Sequence variants of a minibinder against a Paraburkholderia tautomerase

The target was a tautomerase from Paraburkholderia, represented by a sequence that may cover only one domain of the protein. Its binding site combined an N-terminal strand, the largely hydrophobic face of a neighbouring helix, and a patch of tryptophan and arginine side chains.

Target sequence: MPIVTIQVTREGTRPGTDSVTAEEKAQLIKGVSHLMLDVLNKPLEATFVVIEEVPTENWGWGGLPTDVYRRQKGLIK

Starting sequence of the 92-residue minibinder: SKVMSEKKMNELKREVAKIAKKYGIDEFNIQATPSKRPDLLDVKVTLFLGESIIAVTFTDYDEDNPKDVKKAIEVVDFLAKEMKKRWEEANQ

In the starting model, binder strand 3 paired with the target backbone at T5, Q7 and T9. Binder helix 2 lay along the target helix spanning E24 to L40, while strands 1 and 2 met the patch around target W61 and R70. All structures and outcomes described here were computational predictions, and none was measured in a laboratory. Substitutions always refer to the binder, and each variant was built from and compared with the best design so far.

1. F48E was predicted to destabilize the complex. In binder strand 2, F48 had rested against target W61, T66 and R70, whereas the glutamate variant could not be placed on the target with confidence. Its contacts were therefore unknown, but the loss of a broad aromatic surface beside the tryptophan was a plausible cause.

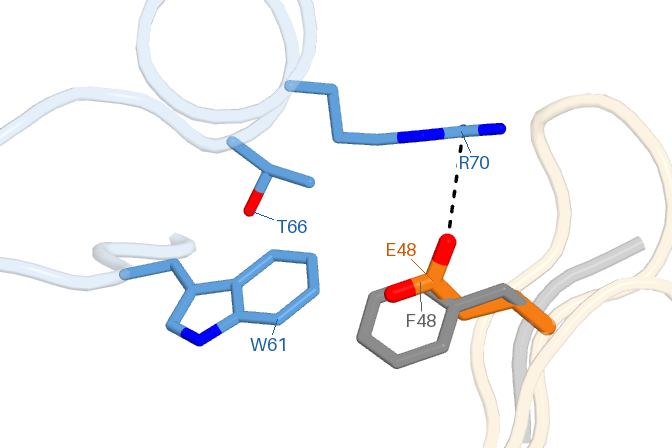
F48E beside target W61, T66 and R70, with the old side chain in gray, the new one in orange and target residues in blue. Dashes in these pictures mark polar contacts in a single prediction; the description keeps to bonds found in a majority of the models.

2. I54M+A55K+F78I was expected to reduce affinity greatly. In strand 3, binder I54 had contacted target V8, and binder A55 had paired with the backbone of target Q7 while touching target W59. In helix 2, binder F78 had covered target L28, G31, V32 and L35. No reliable binding arrangement emerged for the variant, and the loss could not be assigned to any single substitution.

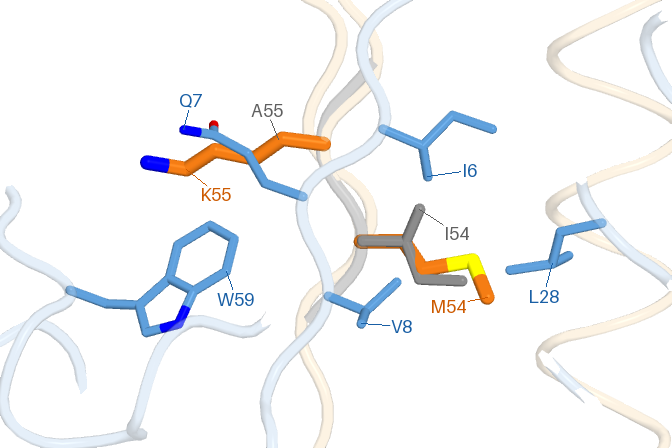
A55K and I54M, with the variant laid onto the earlier design's pose, near target I6, Q7, V8, L28 and W59.

3. With A55E alone, the binder was predicted to bind far more weakly. The alanine had held its methyl group against target W59 in the middle of the strand pairing, and the glutamate variant had no dependable modelled position. A longer, charged side chain was probably difficult to accommodate there.

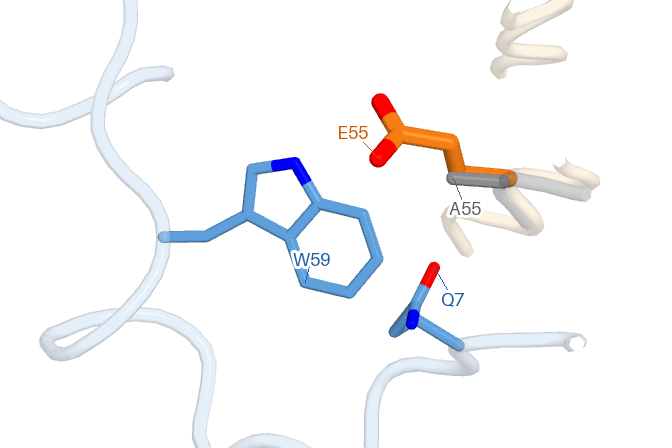
A55E with target Q7 and W59.

4. F78M was expected to reduce affinity. The binder's phenyl ring had lain over target G31, among target L28, V32 and L35. A glycine leaves a shallow hollow on a helix surface, which a flat ring may fill better than a flexible methionine. This remained an inference, since the placement of the variant was uncertain, and the starting design was retained.

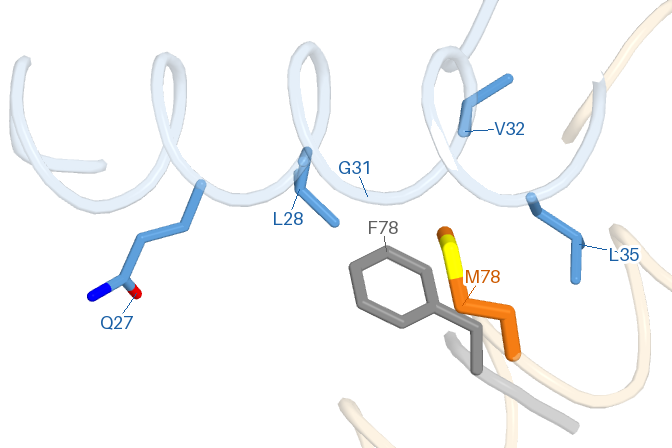
F78M with target Q27, L28, G31, V32 and L35.

5. K71L was predicted to stabilize the complex substantially. The lysine in binder helix 2 had touched target M36 and L40, and leucine kept these contacts while also reaching target L35 and V39. Nearby, binder E74 shifted from target V39 to L35, which binder V75 now touched as well. Leucine probably suited this nonpolar patch because it could be buried without the cost of stripping water from a charge. This variant became the best design so far.

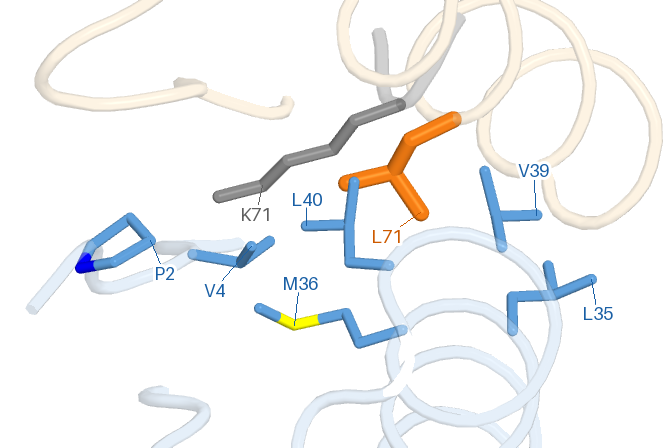
K71L with target P2, V4, L35, M36, V39 and L40.

6. E27M left the predicted affinity essentially unchanged. In binder strand 1, glutamate had formed a salt bridge with target R70 and touched target L75. Methionine instead lay against target W61, which lost its contact with binder F48. Either the exchanges balanced or the salt bridge contributed little, and the substitution was not kept.

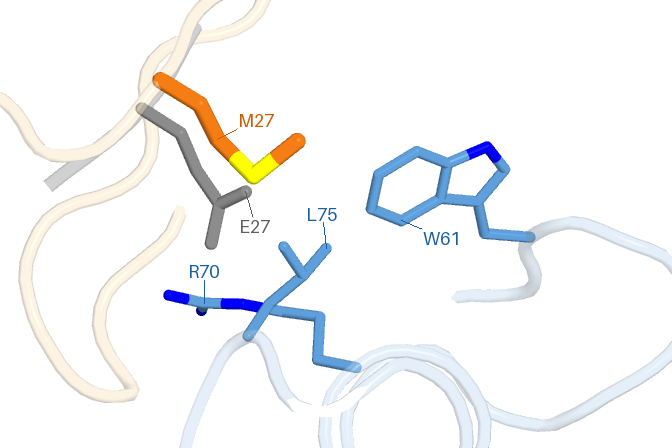
E27M with target W61, R70 and L75.

7. The I53N variant was predicted to bind about as tightly as the best design so far. In binder strand 3, asparagine preserved the backbone pairing with target T9 and the packing against target T9 and W59, but replaced packing on target T66 with hydrogen bonds to that residue and target R70. Binder D26 and E27 both lost their salt bridges to the same arginine. One set of polar interactions appeared to have replaced another, and isoleucine was retained.

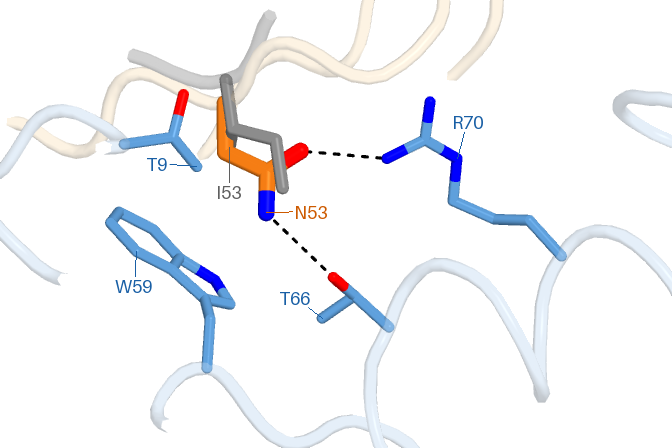
I53N with target T9, W59, T66 and R70.

8. A55Y was predicted to destabilize the complex severely. Tyrosine maintained the backbone hydrogen bonding to target Q7 and the contact with target W59, and it added packing against the glutamine. However, binder K44 lost its hydrogen bond to target Q7. The large ring probably crowded a space suited to a small residue, so that extra contact did not mean a better fit.

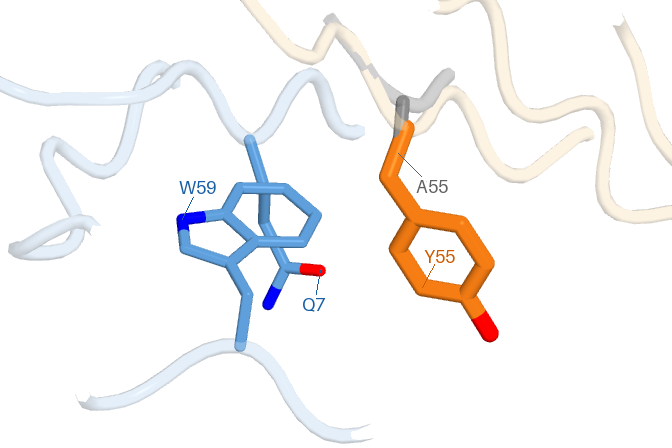
A55Y with target Q7 and W59.

9. For F48L+V75I+F78M, a large reduction in affinity was expected. Binder L48 still reached target R70 but no longer target W61 or T66, and binder M78 lacked the ring's contact with target L28. Binder I75 touched target V32 and L35 just as valine had, while binder E27 lost its salt bridge to target R70. Reduced coverage at both aromatic positions agreed with variants 1 and 4, although the individual contributions could not be separated.

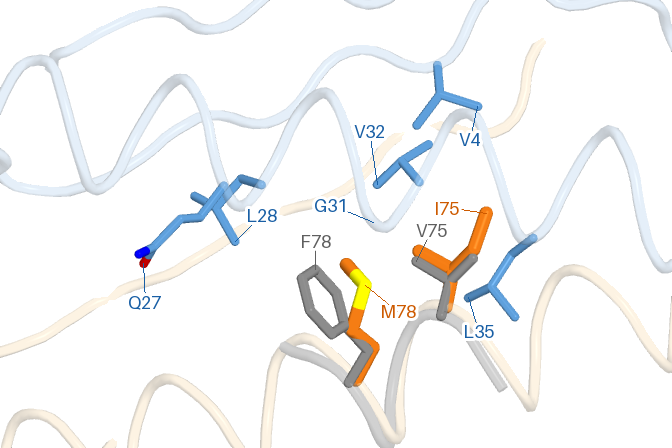
F78M and V75I with target V4, Q27, L28, G31, V32 and L35.

10. The binder carrying V56S+K67I+R86P was predicted to bind more weakly. Binder position 56 only grazed the target strand as either valine or serine, and binder I67 settled against target V39, which lysine had scarcely reached. In helix 2, binder P86 contacted target T13 and R14 but lacked the arginine's salt bridge to target E24. That loss, or the tendency of proline to disrupt helices, may have contributed, but neither was tested in isolation.

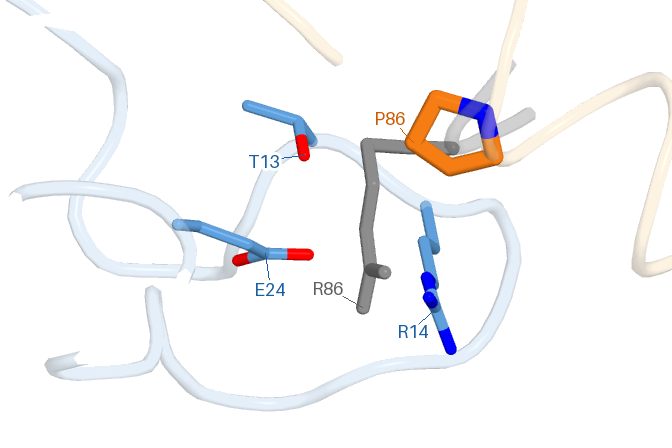
R86P with target T13, R14 and E24.

11. S52M+A55G+L71F was expected neither to enhance nor to reduce affinity appreciably. At binder position 52, a hydrogen bond to the backbone of target G12 gave way to packing against target T13. Binder G55 kept the strand pairing but lost contact with target W59, and binder F71 added target V4 to the partners of leucine. The combination was tolerated, possibly because gains offset losses, and was not carried forward.

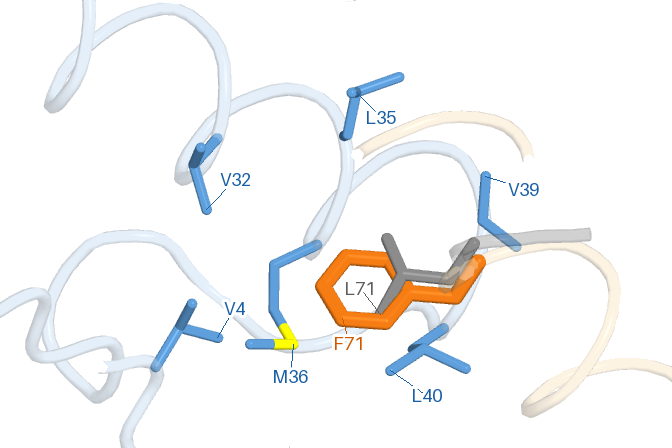
L71F with target V4, V32, L35, M36, V39 and L40.

12. A55I was predicted to destabilize the complex. Like alanine, isoleucine paired with target Q7 and touched target W59, but the hydrogen bond from binder K44 to target Q7 disappeared, as it had with tyrosine. Farther away, binder R86 left target T13, and binder E89 approached the like charge of target E24. Together with the glutamate and tyrosine results, this suggested that binder position 55 had little room for a larger side chain, even a nonpolar one.

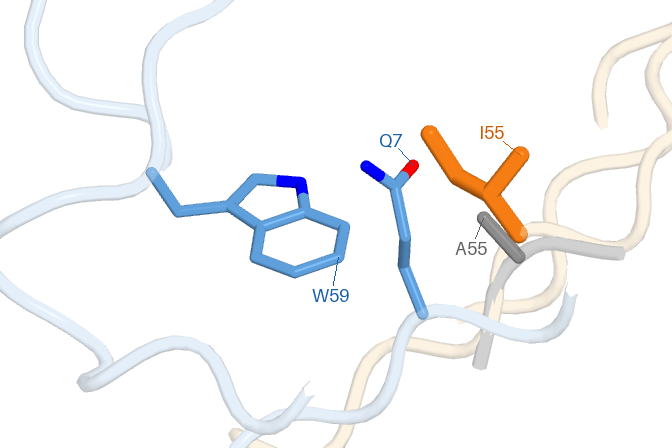
A55I with target Q7 and W59.

13. E27D+K67R+E74P was expected to reduce affinity. The shorter binder D27 lost the salt bridge to target R70, binder R67 came to rest on target L40, and binder P74 kept only marginal contact with target L35. Packing was also lost between binder L71 and target L35, and between binder V75 and target V32. A proline within helix 2 may have disturbed these neighbours, although its effect was not separated from those of the other substitutions.

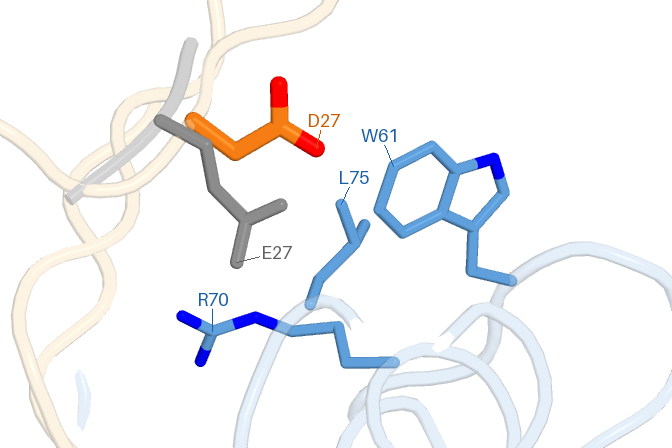
E27D with target W61, R70 and L75.

14. A90S made no clear difference to the predicted stability of the complex. Near the end of binder helix 2, alanine had touched target R14 and P15, whereas serine formed a backbone hydrogen bond to target R14 and contacted target T17. This peripheral loop seemed to accept either small residue, and alanine was kept.

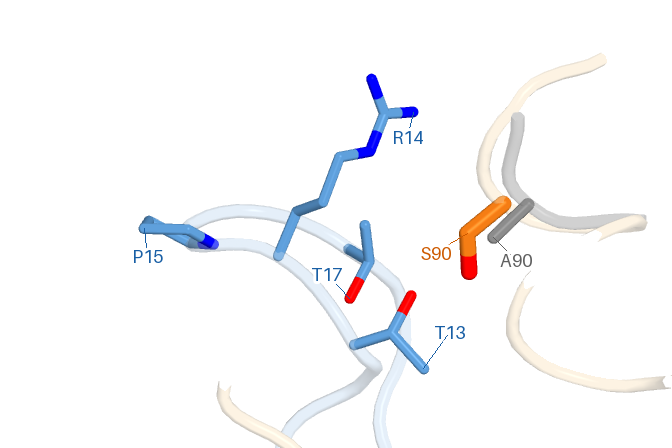
A90S with target T13, R14, P15 and T17.

15. E82F was expected to enhance affinity. In binder helix 2, glutamate had contacted target L28, and phenylalanine extended across both target L28 and E24. The ring probably covered the leucine better while removing a negative charge from the vicinity of an acidic residue. Although binder E89 moved close to the like-charged target E24, the variant became the best design so far, carrying K71L+E82F.

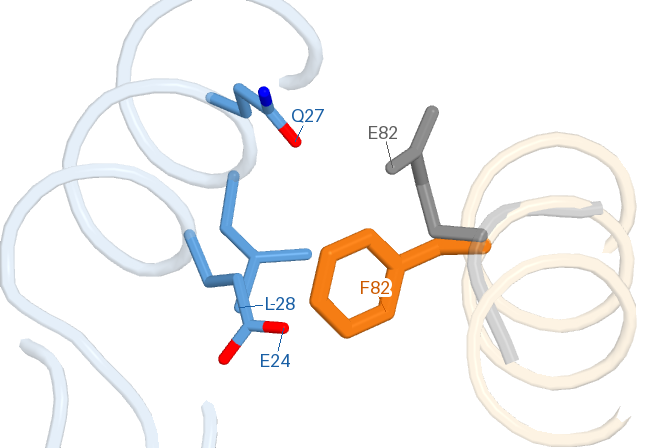
E82F with target E24, Q27 and L28.

16. With S52M alone, predicted binding was neither clearly tighter nor weaker. In this background, the serine in binder strand 3 made only glancing contact with target T9 and T13, and methionine lay against the latter. The added contact with a polar loop residue apparently offered little, and the variant was set aside.

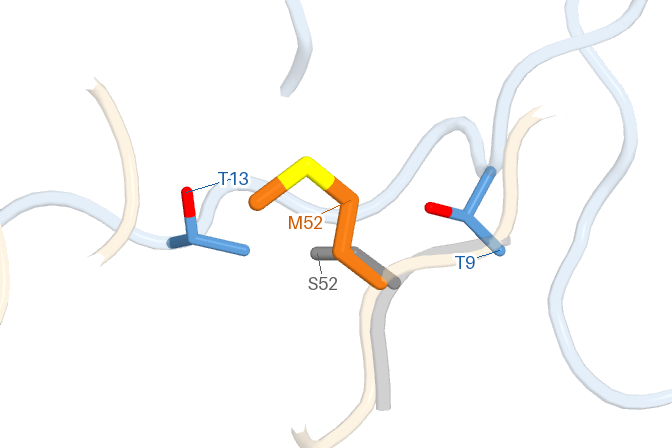
S52M with target T9 and T13.

17. The S52M+T59G+R86K variant was predicted to bind more tightly. Binder M52 only brushed target T9, S19 and V20. In the loop after strand 3, binder G59 kept the backbone pairing with target I3 but lost the side-chain hydrogen bond of threonine. Binder K86 preserved the packing and salt bridge with target E24 and added a hydrogen bond to the backbone of target S19. Elsewhere, binder F58 and L71 gained contact with target M1, and binder F82 with target V20. Since S52M alone had been neutral, the gain probably involved T59G, R86K or an interplay among the substitutions. All three were carried forward.

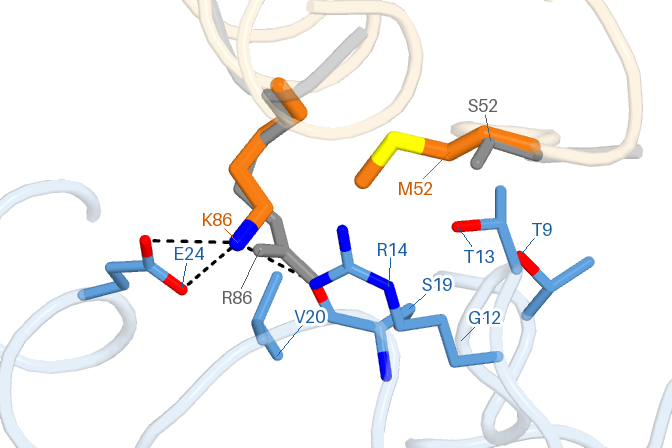
R86K and S52M with target T9, T13, R14, S19, V20 and E24.

18. F48D was predicted to destabilize the complex. Aspartate still touched target W61 and formed a salt bridge with target R70, but the ring's packing against target T66 and R70 was gone, and binder D26 lost its own bridge to that arginine. In keeping with F48E, a complementary charge appeared to be a poor replacement for aromatic surface, and phenylalanine was retained.

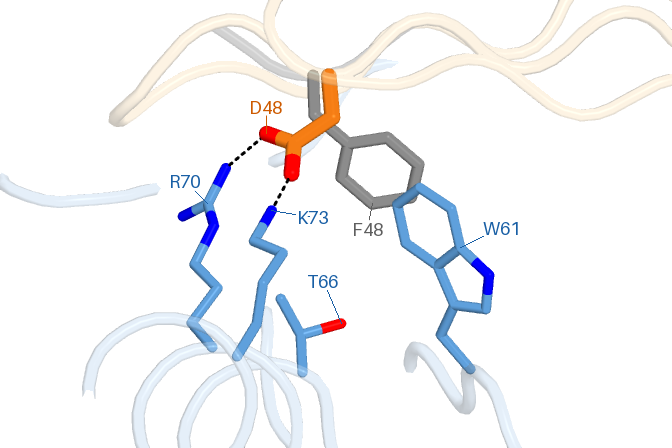
F48D with target W61, T66, R70 and K73.

The best design overall was variant 17, which carried S52M+T59G+K71L+E82F+R86K. Its interface was modelled with confidence, and it was predicted to bind far more tightly than the starting design.

Final sequence: SKVMSEKKMNELKREVAKIAKKYGIDEFNIQATPSKRPDLLDVKVTLFLGEMIIAVTFGDYDEDNPKDVKLAIEVVDFLAKFMKKKWEEANQ

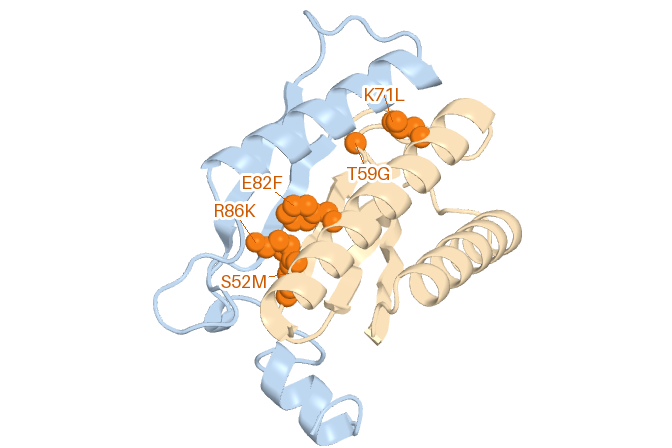
The whole final complex, with the target in pale blue, the binder in pale orange and the side chains that differ from the start as orange spheres.

Taken together, the predictions favored a binder that paired its backbone with target I3, T5, Q7 and T9 and placed hydrophobic side chains on either side of that strand. Along the target helix, they favored leucine at binder position 71 against target L35, M36, V39 and L40, phenylalanine at binder position 78 over target G31, and phenylalanine at binder position 82 against target L28. On the other side, phenylalanine at binder position 48 best suited target W61, T66 and R70. Binder position 55 called for a small residue such as alanine, and a positive residue at binder position 86 appeared useful opposite target E24, though that evidence came only from combined substitutions.

Binder positions 27, 52, 53 and 90 each tolerated an alternative with little predicted effect. The predictions disfavored larger side chains at binder position 55, acidic residues at position 48, removal of the ring at position 78 and, less certainly, proline within helix 2.